# Substitutions in a minibinder against UPF0122 protein DCR73_05530

The target was the UPF0122 protein DCR73_05530 from Bacillota, possibly a single domain of it. Its site was mostly helical, with hydrophobic side chains lying among many acidic ones.

Target sequence: MDELEKKDRYNKLLFIYGNLLTENRLEKIESYFALDLSLSEIAEEDGVSRNAVHLSIKEAIKELEYYESKLHLLERRERIEKLLEDDKSIDEIKETLKKEIEYGI

Starting minibinder, 69 residues: MREDEDEEEAFEELAELAEELEDTGSLLGRRFVRQFRYFLSEAPKMSPGERTFMILRMIFIAARILRRR

Here is the predicted structure of the unmutated complex.
């Protein structure tokens, strides 16, 4: 996965799961992927070491991927969004959503 | 109410937040404004769902920056 694809993925996961992270971890990973701050810039802004920032971001990534591996909310959101883009009928959209609800979103 | 009217209101809120963040002069404010301008350039290429998602996401990010000390 290239860096642009990582940025896109983690920003989406942050929107879905970000409130499950500690505020400190959320702020650092957001600054890195959403605001494009360097590790050094984040460290300076937060008054911590660059290594502490790097570790916090790695831990946040592991948490986000863990939640997605169990809940699949991003995968399901993207499937629904694709149905809306493909000009599916209202009946087709309703049937797909019923299946998503039945499977325990 | 129509979804595009709700999106328009959310966008206006986002634009106000971006102006407020620009006025702070802070690094985080400048980087947020840069991302906002990038969003404006990419928005015509996005689906309505993607656009709304990005607007809401940026509103929450802006709110978090403004709450930081």
């Amino acid at each position: 996965m290239d860096e642009l694809e990582k940025k896109d993925r983690y920003n989406k996961l942050l929107f879905i799961y970000g409130n499950l992270l500690t505020e400190n971890r959320l702020e650092k990973i957001e600054s890195y992927f959403a605001l494009d701050l360097s590790l050094s810039e984040i460290a300076e802004e937060d008054g911590v070491s660059r290594n502490a920032v790097h570790l916090s971001i790695k831990e946040a990534i592991k948490e986000l991927e863990y939640y997605e591996s169990k809940l699949h909310l991003l995968e399901r959101r993207e499937r629904i969004e694709k149905l809306l883009e493909d000009d599916k009928s209202i009946d087709e959209i309703k049937e797909t959503l019923k299946k998503e609800i039945e499977y325990g979103i | 109410m129509r979804e595009d009217e709700d999106e328009e209101e959310a966008f206006e809120e986002l634009a106000e937040l971006a102006e407020e963040l620009e006025d702070t002069g802070s690094l985080l404010g400048r980087r947020f404004v840069r991302q906002f301008r990038y969003f404006l350039s990419e928005a015509p290429k996005m689906s309505p769902g993607e656009r709304t998602f990005m607007i809401l996401r940026m509103i929450f990010i802006a709110a978090r920056i403004l709450r930081r000390r």

Every structure and effect described here came from computational prediction of the interface, not from measurement.

In the starting design, binder helix 2 lay against target Leu35 and the adjoining Asp36–Leu37 loop. Helix 3 ran across target Phe15 toward Glu27 and Glu30. Each variant was made from, and compared with, the parent sequence, meaning the best design up to that point.

## Gln35 to Glu and Ile61 to Gln

Changing binder Gln35 to Glu and Ile61 to Gln was predicted to weaken binding greatly. Gln35 had hydrogen-bonded to target Asp36, while Ile61 had rested against target Glu30 and Leu35. The variant could not be placed reliably. Charge repulsion and lost hydrophobic packing were both plausible causes.

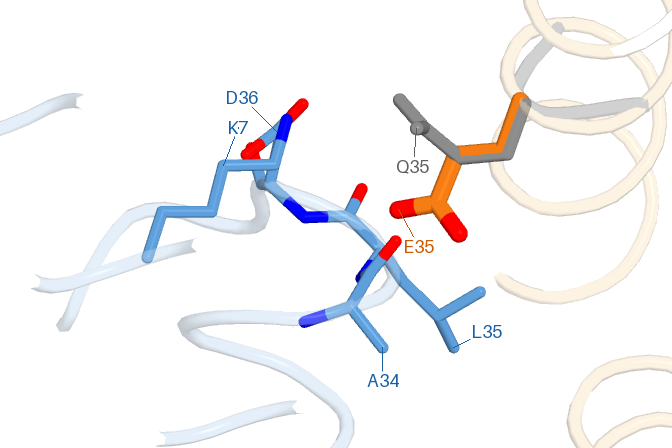
Gln35 to Glu, overlaid on the parent pose, with the old side chain gray, the new one orange and target Lys7, Ala34, Leu35 and Asp36 blue. Here and below, any dashes link polar atoms that lie close in one sampled model; a bond that most other predictions lack is treated as absent in the text.

## Leu56 to His

With Leu56 to His in binder helix 3, predicted binding was improved. Both side chains lay against target Phe15, so the contacts did not explain the gain, although a ring may suit that aromatic neighbor. His56 entered the parent sequence.

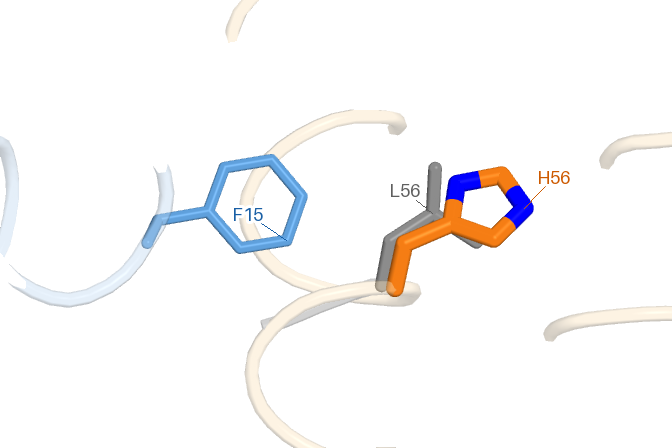
Leu56 to His beside target Phe15.

## Leu28 to Arg and Ile65 to Leu

The binder carrying Leu28 to Arg and Ile65 to Leu outperformed its parent in silico. Leu28 in helix 2 had touched target Leu37. Arg28 instead met target Leu35, formed salt bridges with Glu27 and Asp46, and hydrogen-bonded to Ser31. Binder position 65 stayed against target Leu35, and binder Arg68 shifted its ion pairing to target Glu30.

Arginine's fit to the acidic surroundings was the likelier explanation, but neither substitution was tested alone. Both were kept.

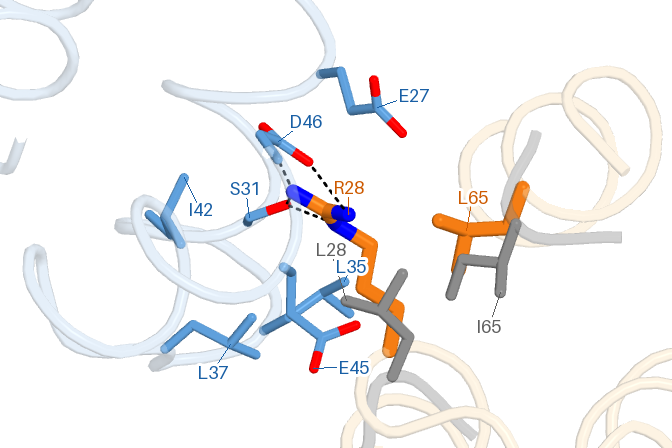
Leu28 to Arg and Ile65 to Leu with target Glu27, Ser31, Leu35, Leu37 and Asp46.

## Arg57 to Met and Ile61 to Asn

Together, Arg57 to Met and Ile61 to Asn in binder helix 3 were predicted to be very damaging. Arg57 had lain against target Asn11 and Phe15, and Ile61 against target Glu30. No dependable pose emerged. A short polar asparagine may have replaced isoleucine poorly, though methionine could have contributed.

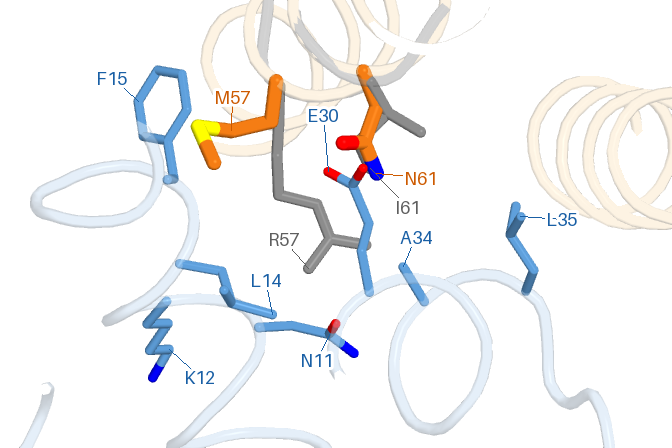
Arg57 to Met and Ile61 to Asn, overlaid on the parent pose, near target Asn11, Phe15 and Glu30.

## Phe60 to Leu and Arg64 to Glu

Predicted binding was sharply reduced by binder Phe60 to Leu with Arg64 to Glu. Phe60 had contacted target Phe15. Arg64 had a hydrogen bond to target Asn19, contact with Leu26 and a salt bridge to Glu30. The variant's placement was uncertain, and the pair could not separate ring loss from charge reversal.

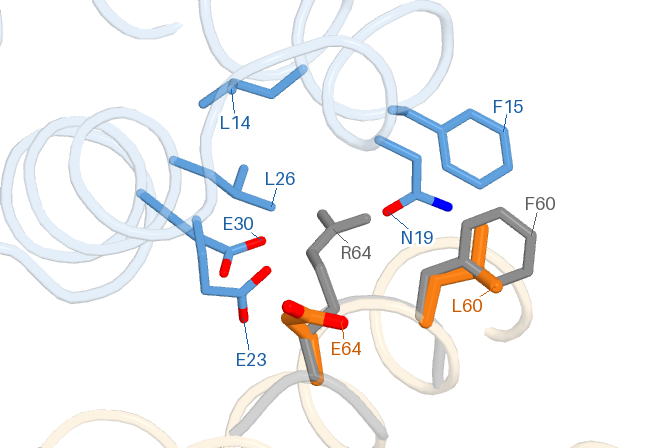
Phe60 to Leu and Arg64 to Glu, overlaid on the parent pose, near target Phe15, Asn19, Leu26 and Glu30.

## Ile61 to Arg

On its own, binder Ile61 to Arg was predicted to be highly harmful. Where isoleucine had simply touched target Glu30, arginine formed a salt bridge with it and reached target Ala34 and Leu35, but the binder adopted a different pose. The original arrangement probably could not accommodate a long, charged side chain here. A new salt bridge need not mean a better interface.

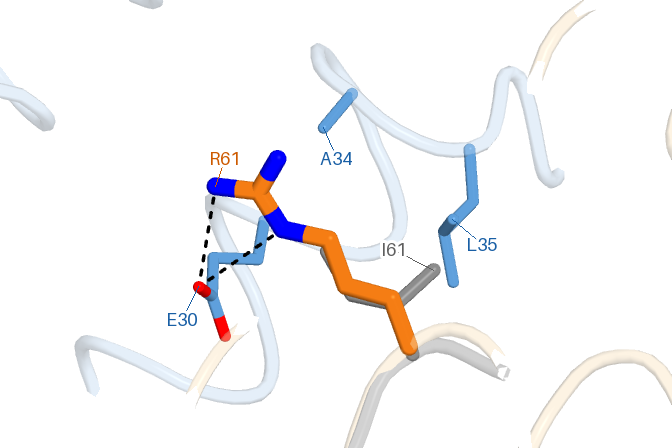
Ile61 to Arg, with the parent overlaid on the new pose, near target Glu30, Ala34 and Leu35.

## Arg64 to Glu

With only Arg64 to Glu, the binder badly underperformed in silico. No reliable pose remained to compare with arginine's contacts at target Asn19, Leu26 and Glu30. Charge reversal alone was therefore enough for a large predicted loss, probably because glutamate repelled target Glu30.

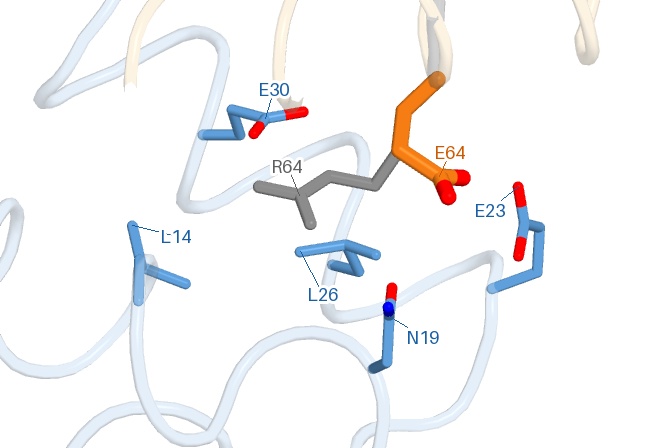
Arg64 to Glu, overlaid on the parent pose, near target Asn19, Glu23, Leu26 and Glu30.

## Arg28 to Tyr and Phe32 to His

Arg28 to Tyr and Phe32 to His, both in binder helix 2, were predicted to weaken binding severely. Tyr28 met target Leu37 and Glu45 and hydrogen-bonded to Asp46, but lacked arginine's salt bridges. His32 only grazed target Leu35, against which phenylalanine had packed. Binder Arg57 and Phe60 also lost target Phe15, suggesting that the disturbance spread to helix 3.

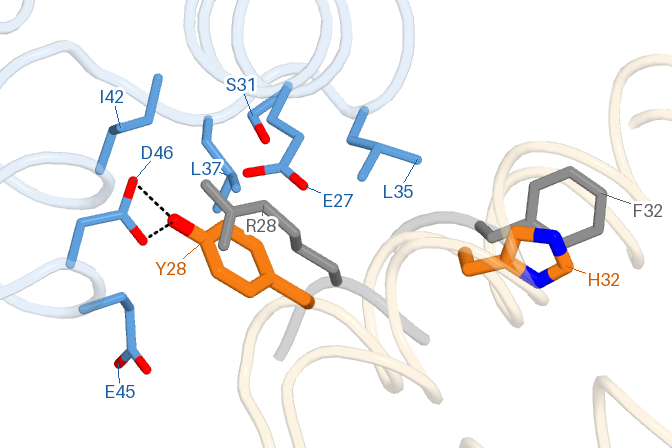
Arg28 to Tyr and Phe32 to His with target Glu27, Leu35, Leu37, Glu45 and Asp46.

## Phe60 to His and Arg67 to Lys

Binder Phe60 to His with Arg67 to Lys left predicted binding essentially unchanged. His60 preserved the contact with target Phe15, perhaps because it also offered a flat ring. Lys67 gave up arginine's salt bridge to target Glu23. The parent sequence was retained.

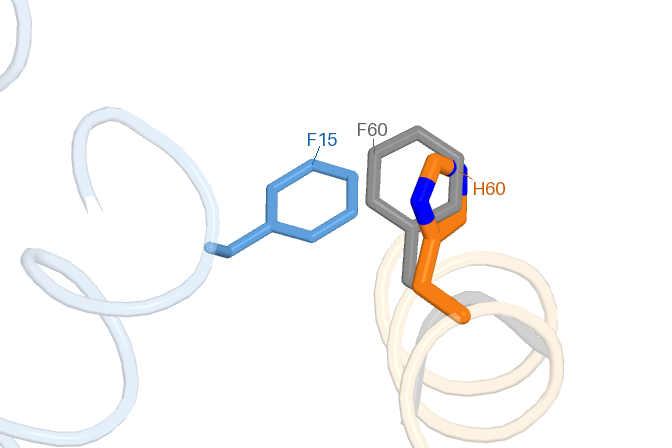
Phe60 to His beside target Phe15.

## Phe60 to Met and Ile61 to Lys

The variant combining binder Phe60 to Met and Ile61 to Lys underperformed by a wide margin in silico. The old residues had contacted target Phe15 and Glu30, respectively, and the new ones could not be located with confidence. Lysine may have shared arginine's difficulty at position 61, although the lost ring could also have mattered.

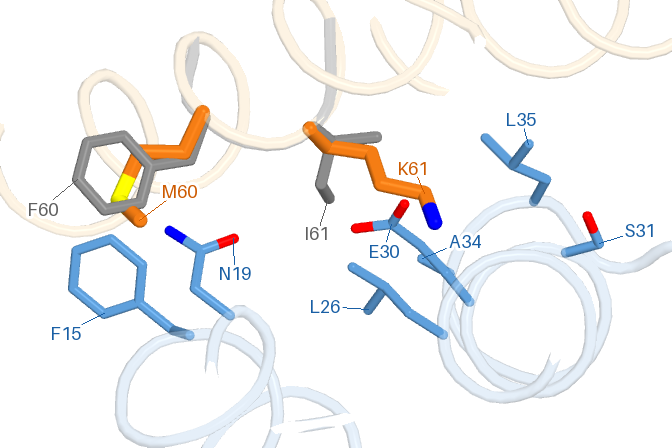
Phe60 to Met and Ile61 to Lys, overlaid on the parent pose, near target Phe15, Glu30 and Ala34.

## Gly49 to Phe and Arg57 to Phe

Gly49 to Phe and Arg57 to Phe in binder helix 3 were predicted to strengthen binding. Glycine had made no lasting contact, whereas Phe49 reached target Glu81, Leu84 and Glu85. Phe57 kept arginine's contacts with target Asn11 and Phe15 and added Leu14 and Ala34. Binder Arg64 exchanged its hydrogen bond to target Asn19 for a salt bridge to Glu23.

Either ring may have helped by covering more nonpolar surface. Both joined the parent sequence.

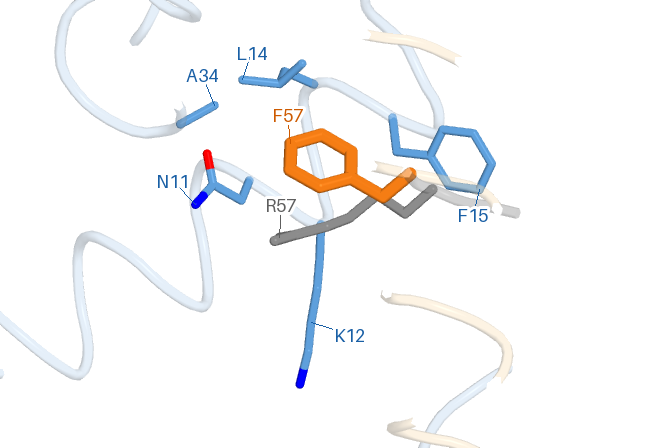
Arg57 to Phe among target Asn11, Leu14, Phe15 and Ala34.

## Arg31 to Tyr and Ser47 to Asp

The binder substitutions Arg31 to Tyr and Ser47 to Asp were predicted to be tolerated, without clear gain. Tyr31 in helix 2 stayed against target Leu35 and Leu37, with a hydrogen bond replacing the salt bridge to Glu41. In a binder loop, Asp47 lost serine's faint contact with target Glu85. Neither was carried forward.

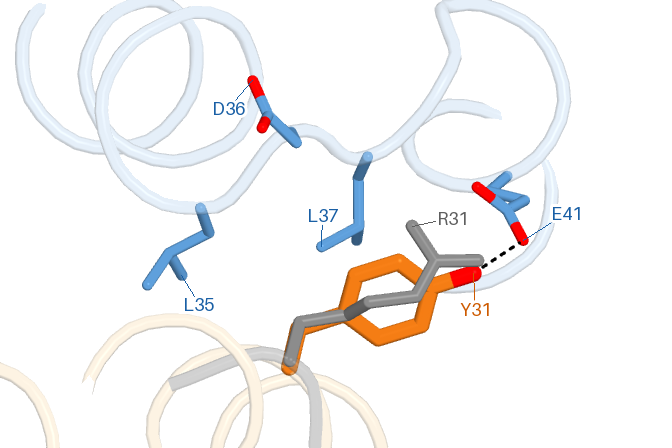
Arg31 to Tyr with target Leu35, Asp36, Leu37 and Glu41.

## Phe32 to Met and Arg68 to Met

After binder Phe32 to Met and Arg68 to Met, predicted binding was greatly reduced. Met32 still touched target Leu35 and Met68 still touched target Glu27, but arginine's salt bridges to target Glu27 and Glu30 disappeared. Lost charge pairing was a reasonable explanation, though a poorer fit at position 32 could not be excluded.

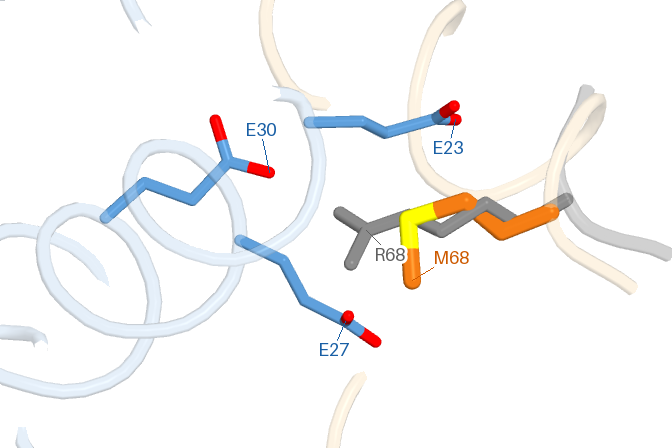
Arg68 to Met near target Glu23, Glu27 and Glu30.

## Arg31 to Gln and Phe53 to Tyr

Pairing binder Arg31 to Gln with Phe53 to Tyr was predicted to be harmless but no real help. Gln31 lost the salt bridge to target Glu41 and hydrogen-bonded to the backbone of target Leu35 instead of Asp36. Tyr53 kept target Lys12 and Phe15 and added Arg77. The parent sequence stayed as it was.

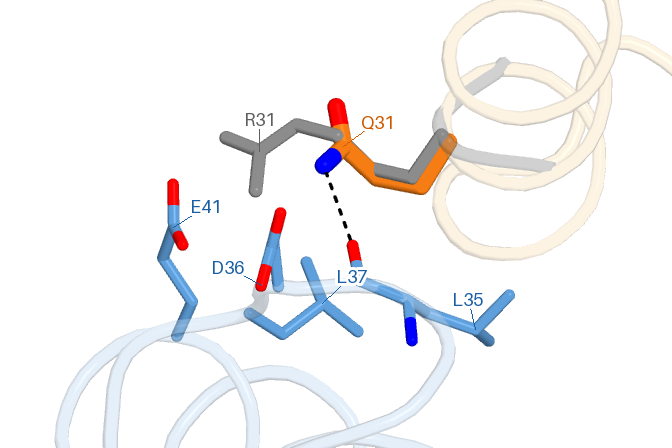
Arg31 to Gln with target Leu35, Asp36, Leu37 and Glu41.

## Arg31 to Ala and Phe60 to Trp

Binder Arg31 to Ala with Phe60 to Trp was predicted to be advantageous. Ala31 retained only the contact with target Leu37, while Trp60 extended beyond target Phe15 to Leu14 and Leu26. The larger ring plausibly filled this hydrophobic patch better, although its effect was not isolated. Both substitutions were adopted.

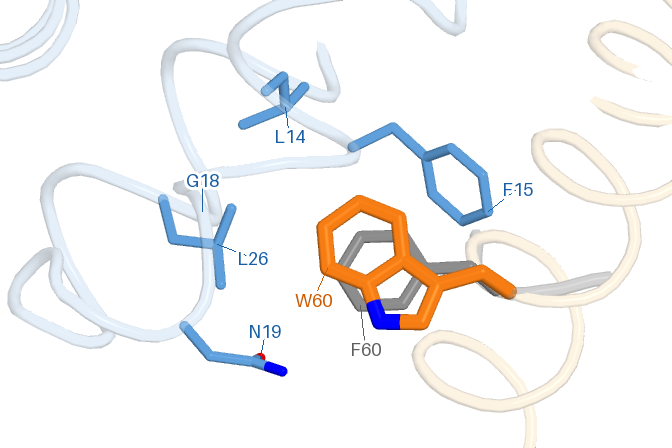
Phe60 to Trp among target Leu14, Phe15, Gly18, Asn19 and Leu26.

## Glu8 to Arg and Arg34 to Lys

Predicted binding was about the same with binder Glu8 to Arg and Arg34 to Lys. Position 8 in helix 1 had no persistent target contact in either form, and Lys34 lost only a glancing contact with target Leu37. Neither substitution was kept.

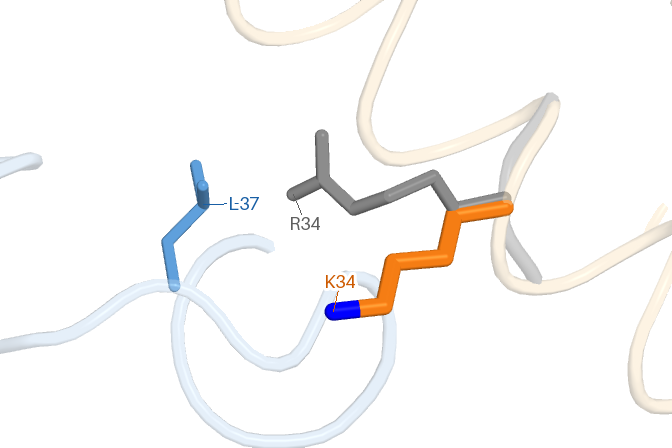
Arg34 to Lys near target Leu37.

## The resulting design

The best design carried Leu28 to Arg, Arg31 to Ala, Gly49 to Phe, Leu56 to His, Arg57 to Phe, Phe60 to Trp and Ile65 to Leu. It far outperformed the start in silico, and its interface was predicted with confidence.

Final sequence: MREDEDEEEAFEELAELAEELEDTGSLRGRAFVRQFRYFLSEAPKMSPFERTFMIHFMIWIAARLLRRR

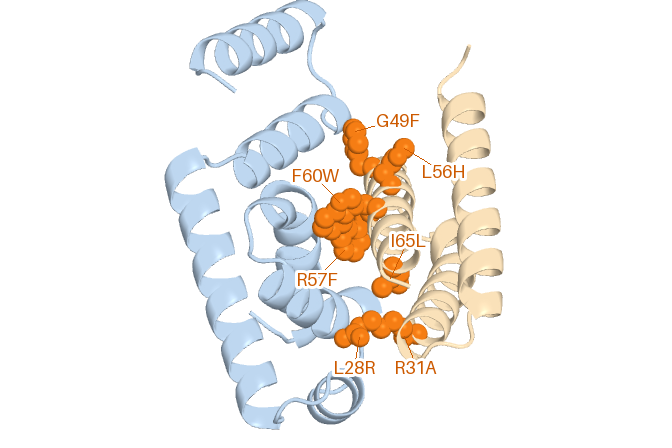
The final complex, with the target pale blue, the binder pale orange and side chains differing from the start as orange spheres.

## What this target wants from a binder

The predictions favored rings around target Phe15, supplied by binder Phe53, His56, Phe57 and Trp60, with binder Phe49 extending the interface to target Leu84. They also favored positive charge facing the acidic residues: binder Arg28 at target Asp46, and binder Arg64 and Arg68 at the cluster of target Glu23, Glu27 and Glu30. Nonpolar binder residues completed the interface, with Ile61 against target Glu30 and Ala34, Phe32 and Leu65 against target Leu35, and Leu27 against target Leu37. Binder position 31 accepted varied side chains.

The clearest things to avoid in the binder were glutamate at 64 and arginine at 61, each predicted to be very harmful alone. Evidence from paired substitutions, which was less certain, also argued against other polar residues at 61 and against replacing Arg28, Phe32 or Arg68.